# Minibinder design review: a HIRAN domain-containing protein from Bacillota

Target sequence: MEKNSFVTITGANHYYGVKPFEVGRIIKLVKEPDNEYDMDAIRAALPYIGKIGYVANSVNTVIMGTMSAGRVYNRFGDTAHAKIMFITHAGVICELMLR

Starting binder sequence: DEEEALEEEIEELLGMFDEEEAERFRELYRDVQEYMEDREREIRREGAGDPRSRRSRKKKLRRLKEQAKDNIQAFKEFLKDNLRRQQ

All structures and binding effects here are computed rather than measured, and may be mistaken.

1. The first variant puts aspartate in place of Asn71, on binder helix 3. The asparagine rests against target Val23 and Phe86 and hydrogen-bonds to the backbone of Ile87. The mutation is predicted to diminish binding greatly, so the starting design remains the baseline. No reliable bound arrangement emerges. Aspartate is about the same size as asparagine, so the likely cost is burying a negative charge against nonpolar side chains and backbone.

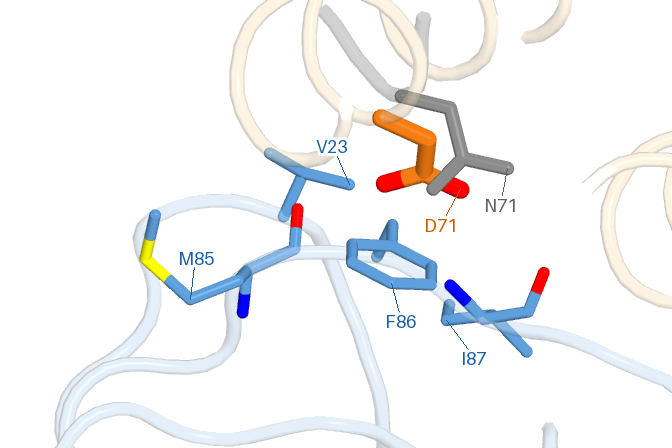
Aspartate (orange) in place of Asn71 (gray), overlaid on the baseline pose, with target Val23, Met85, Phe86 and Ile87 in blue. Throughout, dashed lines are the polar contacts of just the one model drawn; some don't hold up in repeat predictions, and the text doesn't count them.

2. Next comes glutamate in place of Asp81, a helix 3 residue that touches target Phe6 and lies near the negative charge of target Glu95. This is predicted to boost binding and becomes the baseline. Glu81 keeps the Phe6 contact without the close approach to Glu95, suggesting that the longer side chain relieves repulsion.

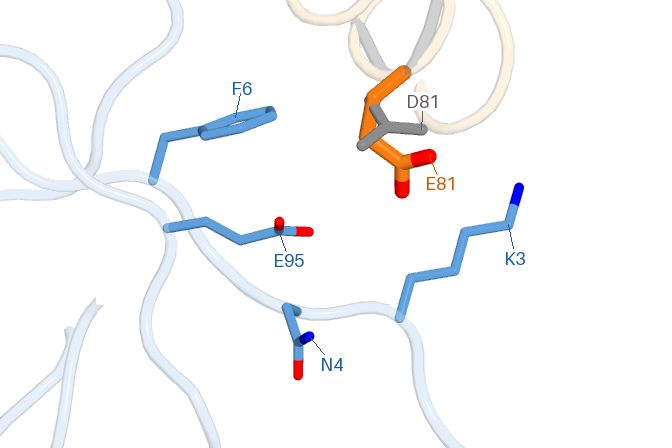
Glutamate in place of Asp81, with target Lys3, Asn4, Phe6 and Glu95.

3. Helix 2 receives glutamine in place of Arg24, which leans on target Met64, and arginine in place of Glu40, which has no lasting target contact. The pair is predicted to be neutral and is not kept. Gln24 still meets Met64 and Arg40 finds no partner, so neither original charge seems essential.

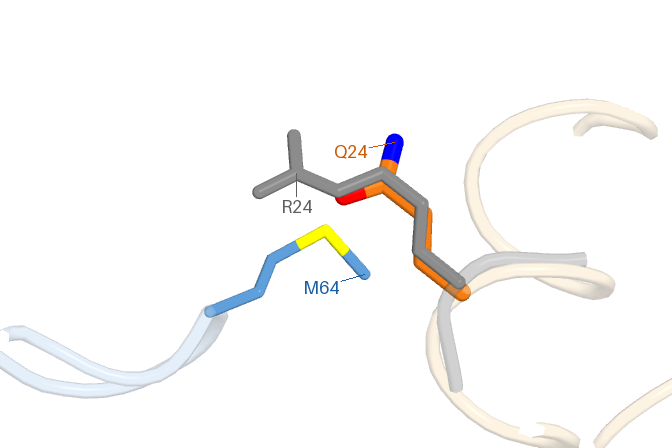
Glutamine in place of Arg24, beside target Met64.

4. This variant has histidine in place of Phe78, whose ring extends from helix 3 to sit among target Phe6, Gly65, Thr66, Phe86 and Ile93. The modelled interface deteriorates sharply, and Phe78 stays. Histidine gains a hydrogen bond to the target's Met64 backbone but loses Thr66 and Ile93, while binder Leu28 parts from target Thr88. The new bond apparently cannot pay for a smaller, more polar ring in a largely hydrophobic pocket.

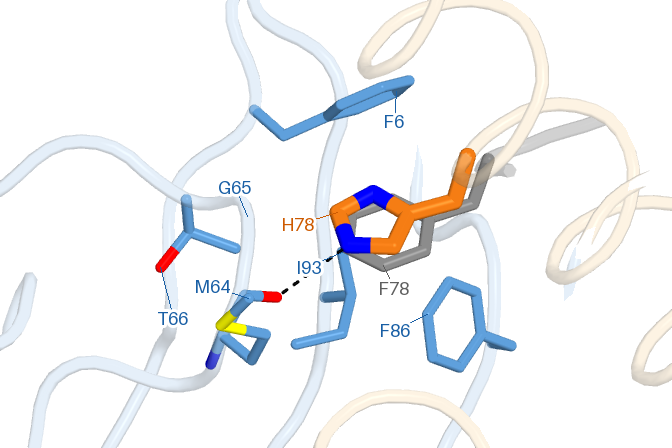
Histidine in place of Phe78, among target Phe6, Met64, Gly65, Thr66, Phe86 and Ile93.

5. Alanine goes in place of Arg63, a helix 3 residue that forms a salt bridge with target Glu22. The mutation is predicted to be harmless, though it is not adopted. Ala63 makes no lasting contact with the target. The bridge probably contributes little, as is common for charge pairs that water can reach.

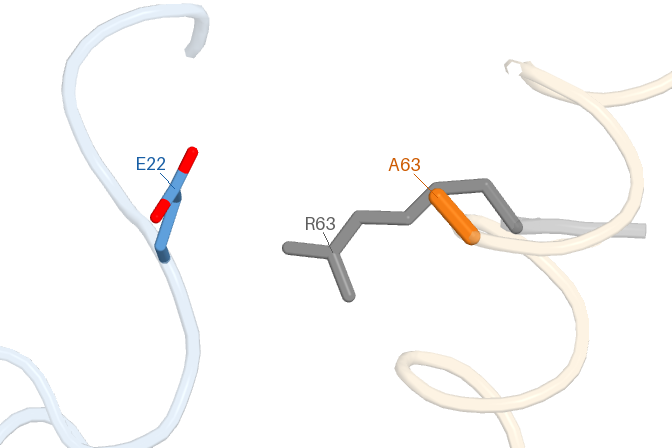
Alanine in place of Arg63, with target Glu22.

6. Also on helix 3, lysine is tried in place of Glu77, which has no regular partner on the target. Predicted binding is essentially unchanged, and the baseline stands. Lys77 forms a salt bridge with target Glu95, while contacts shift elsewhere, mainly around target Thr88, His89 and Ala90. The cost of stripping water from the charges may cancel their attraction.

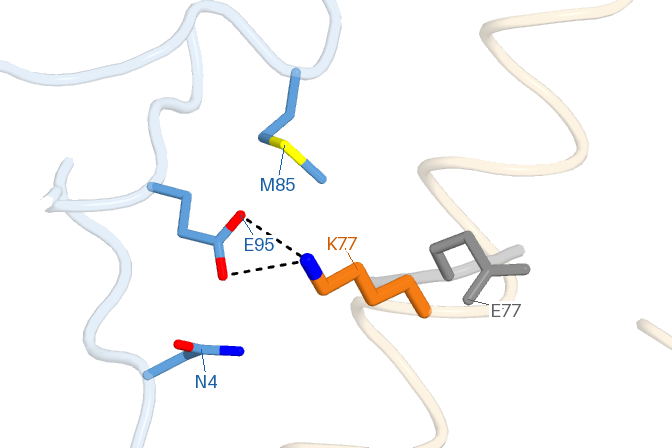
Lysine in place of Glu77, with target Asn4, Met85 and Glu95.

7. Two helix 2 mutations come together: tyrosine in place of Phe25, which lies on target Met64 and Gly65, and leucine in place of Val32, which meets target Phe86 and Thr88. The variant is predicted to bind better, and both are carried forward. Tyr25 touches only Met64, Leu32 keeps the valine's partners, and binder Asp31 loses its hold on target His89 and Ala90. Leucine may fill its space more fully, but the contacts do not explain the gain, and neither mutation can be credited alone.

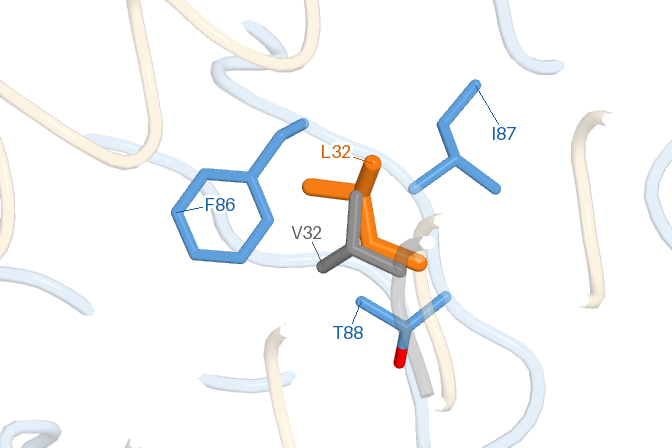
Leucine in place of Val32, with target Phe86, Ile87 and Thr88.

8. On helix 1, arginine stands in place of Glu3, which makes no sustained target contact. The charge reversal is predicted to be neutral and is set aside. Arg3 is likewise out of reach of the target, which presumably accounts for the lack of effect.

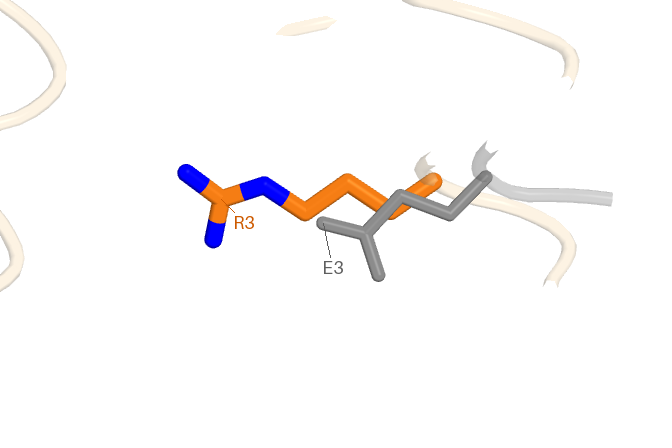
Arginine in place of Glu3, with no target residue near enough to show.

9. Tryptophan is placed in the helix 3 site of Phe78, which contacts target Phe6, Gly65, Thr66, Phe86 and Ile93. This variant is predicted to bind worse and is dropped. The larger ring reaches target Met64 but leaves Thr66, and binder Glu81 and Asn82 lose their packing against target Asn4 and Gly65, respectively. The extra bulk probably lifts the neighbouring turn of the helix.

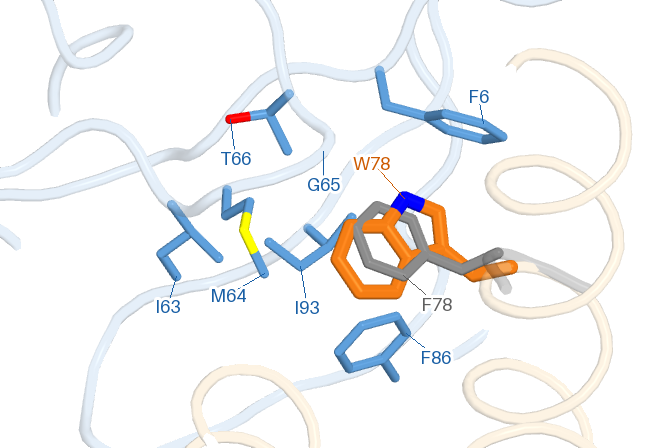
Tryptophan in place of Phe78, among target Phe6, Met64, Gly65, Thr66, Phe86 and Ile93.

10. Helix 2 now takes phenylalanine in place of Leu32, which sits against target Phe86 and Thr88, and glutamine in place of Asp38, which touches and hydrogen-bonds to target His89. The combination is predicted to be very harmful and is discarded. Gln38 keeps the hydrogen bond, but Phe32 only grazes target Ile87 and Thr88. Binder Tyr35 loses Thr88, and binder Asn71 loses its bond to Ile87. A poorly fitting ring is plausible, although this variant cannot separate the two mutations.

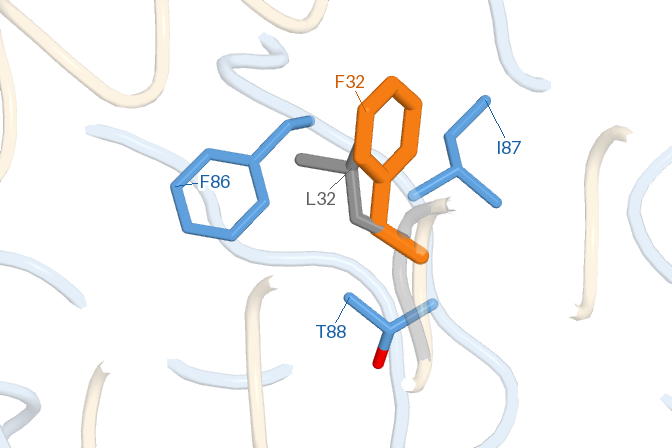
Phenylalanine in place of Leu32, with target Phe86, Ile87 and Thr88.

11. The next mutation is tryptophan in place of Leu28, a helix 2 residue nestled among target Ile63, Phe86 and Thr88. It is predicted to be strongly deleterious, so leucine is retained. Trp28 holds only Ile63, and binder Asn82 comes away from target Gly65. The rigid indole seems too large for the space that leucine occupies.

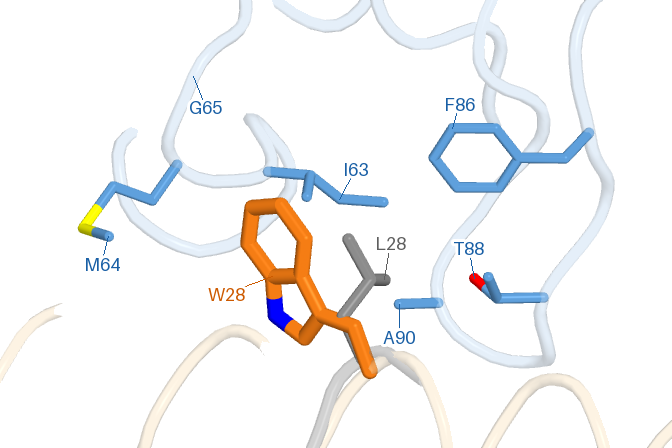
Tryptophan in place of Leu28, with target Ile63, Met64, Phe86 and Thr88.

12. Phenylalanine in place of Leu32 is now tested alone, at the contact with target Phe86 and Thr88. The variant is predicted to bind far worse, leaving the baseline as it is. The ring again just brushes target Ile87 and Thr88. Despite some gains elsewhere, binder Tyr35 loses target Thr88 and His89, and binder Asp38 no longer rests on His89. This mutation therefore suffices for a large loss, probably by unseating the adjoining stretch of helix 2.

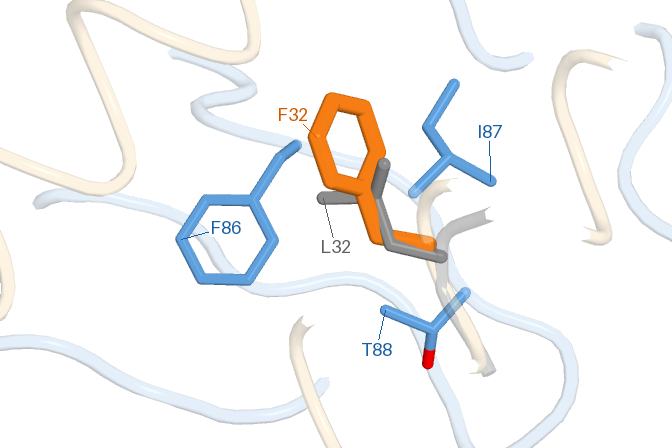
Phenylalanine alone in place of Leu32, beside target Phe86, Ile87 and Thr88.

13. Isoleucine in place of Leu32 is paired with aspartate in place of Asn71. Both old residues touch target Phe86, with the leucine also on Thr88 and the asparagine on Val23 and the Ile87 backbone. The pair is predicted to diminish binding severely and is not kept. The binder has no dependable placement on the target. Asp71 had that effect alone in variant 1, so it is the likely cause and isoleucine cannot be judged.

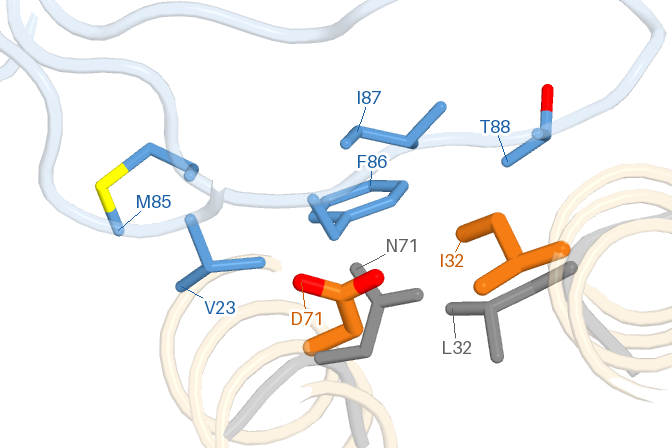
Aspartate in place of Asn71 and isoleucine in place of Leu32, overlaid on the baseline pose, with target Val23, Phe86, Ile87 and Thr88.

14. Glutamate is introduced in place of Tyr25, whose ring lies against target Met64. The modelled interface deteriorates, and tyrosine stays. Glu25 scarcely reaches Met64, and binder Glu81 and Asn82 slip off target Asn4 and Gly65. A carboxylate is presumably a poor cover for the nonpolar methionine.

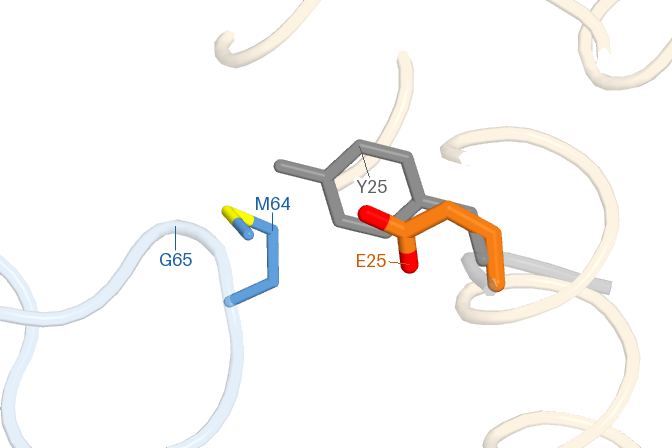
Glutamate in place of Tyr25, with target Met64 and Gly65.

15. At the same contact with target Met64, leucine goes in place of Tyr25. This is predicted to be harmless but no advance, so the baseline keeps tyrosine. Leu25 maintains the contact, which suggests that the position needs nonpolar surface more than a ring or a hydroxyl.

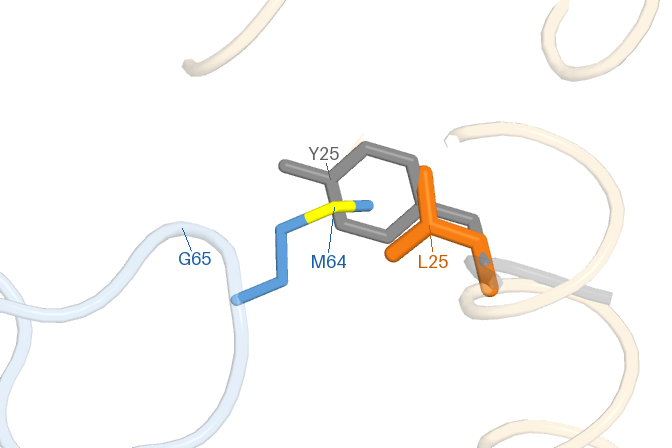
Leucine in place of Tyr25, with target Met64 and Gly65.

16. This variant carries valine in place of Asn71, the residue that meets target Val23 and Phe86 and bonds to the Ile87 backbone. The effect is predicted to be neutral, and asparagine remains. Val71 touches only Val23, while among other shifts binder Asp31 gains contacts with target Thr88 and the His89 backbone. The Ile87 bond thus appears dispensable or replaceable, which points to charge as the main trouble with aspartate.

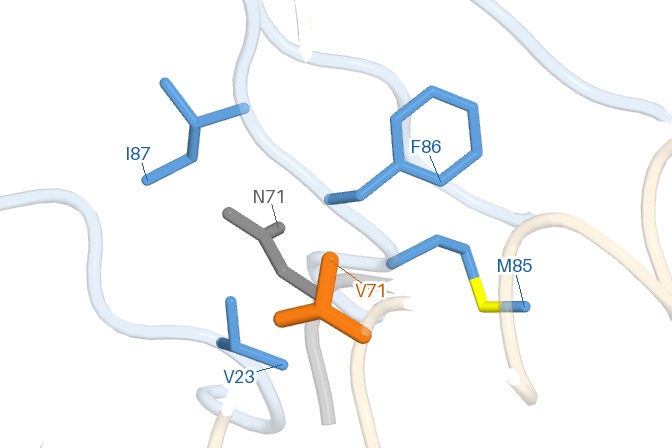
Valine in place of Asn71, with target Val23, Met85, Phe86 and Ile87.

17. Helix 2 gets leucine in place of Glu21, which touches target Met64, and tyrosine in place of Leu28, which touches target Ile63, Phe86 and Thr88. Together they are predicted to be highly deleterious, and neither is kept. Leu21 stays on Met64. Tyr28 keeps Ile63 but trades Phe86 and Thr88 for Met64, bonding to its backbone, and binder Asn82 loses target Gly65. The resemblance to variant 11 implicates the bulky ring, though a cost from Leu21 is not excluded.

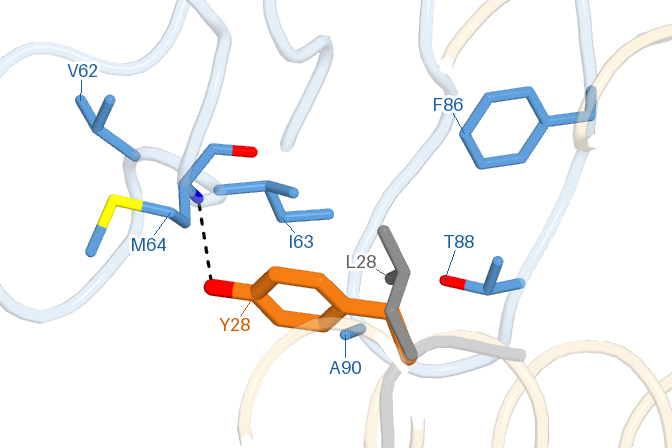
Tyrosine in place of Leu28, with target Ile63, Met64, Phe86 and Thr88.

18. Tryptophan is tried in place of Asn71, where the amide adjoins target Val23, Phe86 and the Ile87 backbone. The mutation is predicted to be harmful and is left out. Trp71 lies against all of these without the hydrogen bond, and binder Leu32 loses target Thr88. Valine shares those losses at no apparent cost, so crowding is the more likely explanation.

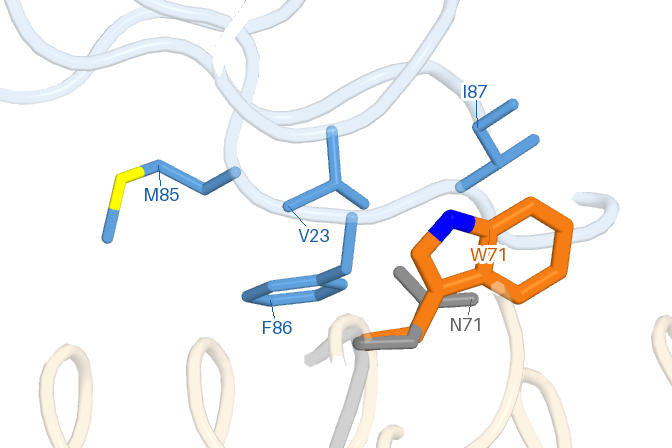
Tryptophan in place of Asn71, with target Val23, Met85, Phe86 and Ile87.

19. On helix 3, glycine goes in place of Ala74, whose methyl group meets target Met85 and Phe86. The modelled interface improves, and the variant becomes the baseline. Gly74 hardly contacts either residue, but binder Asp31 now settles against target Thr88 and His89 and bonds to the His89 backbone. Although glycine usually destabilizes helices, removing the methyl may let the binder seat more closely.

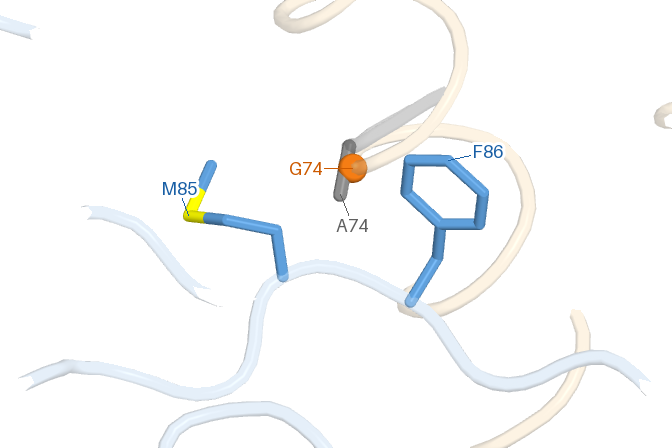
Glycine in place of Ala74, with target Met85 and Phe86.

The best design overall is variant 19, which combines Tyr25, Leu32, Gly74 and Glu81 and is predicted to bind far better than the start.

Final binder sequence: DEEEALEEEIEELLGMFDEEEAERYRELYRDLQEYMEDREREIRREGAGDPRSRRSRKKKLRRLKEQAKDNIQGFKEFLKENLRRQQ

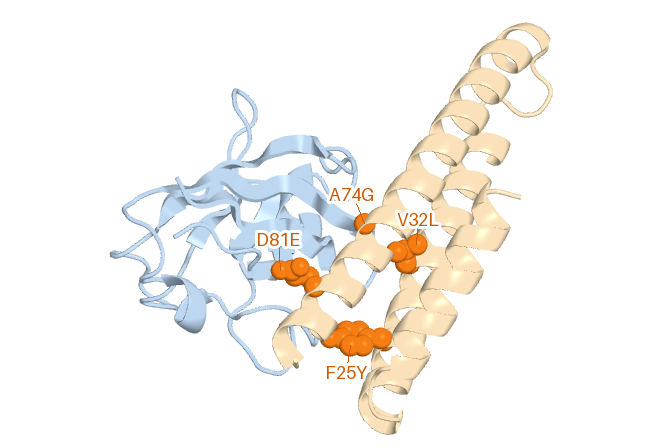
The final complex, with the target in pale blue, the binder in pale orange and the side chains that differ from the start as orange spheres.

The predictions favor closely sized hydrophobic side chains on helices 2 and 3, gathered around target Phe86 and Thr88. Binder Leu28, Leu32 and Phe78 form this core. Position 25 suits tyrosine or leucine against target Met64, position 71 a compact, uncharged residue such as asparagine or valine, and position 74 glycine over alanine. At the edges, glutamate is preferred to aspartate at position 81, while binder Asp31, Tyr35 and Asp38 engage the region around target His89, though none is tested alone.

The predictions argue against aromatic rings at binder positions 28 and 32, histidine or tryptophan at 78, tryptophan at 71, and negative charge at 25 or 71. Salt bridges to target Glu22 or Glu95 make little difference to modelled binding, so the fit of the nonpolar core deserves attention first.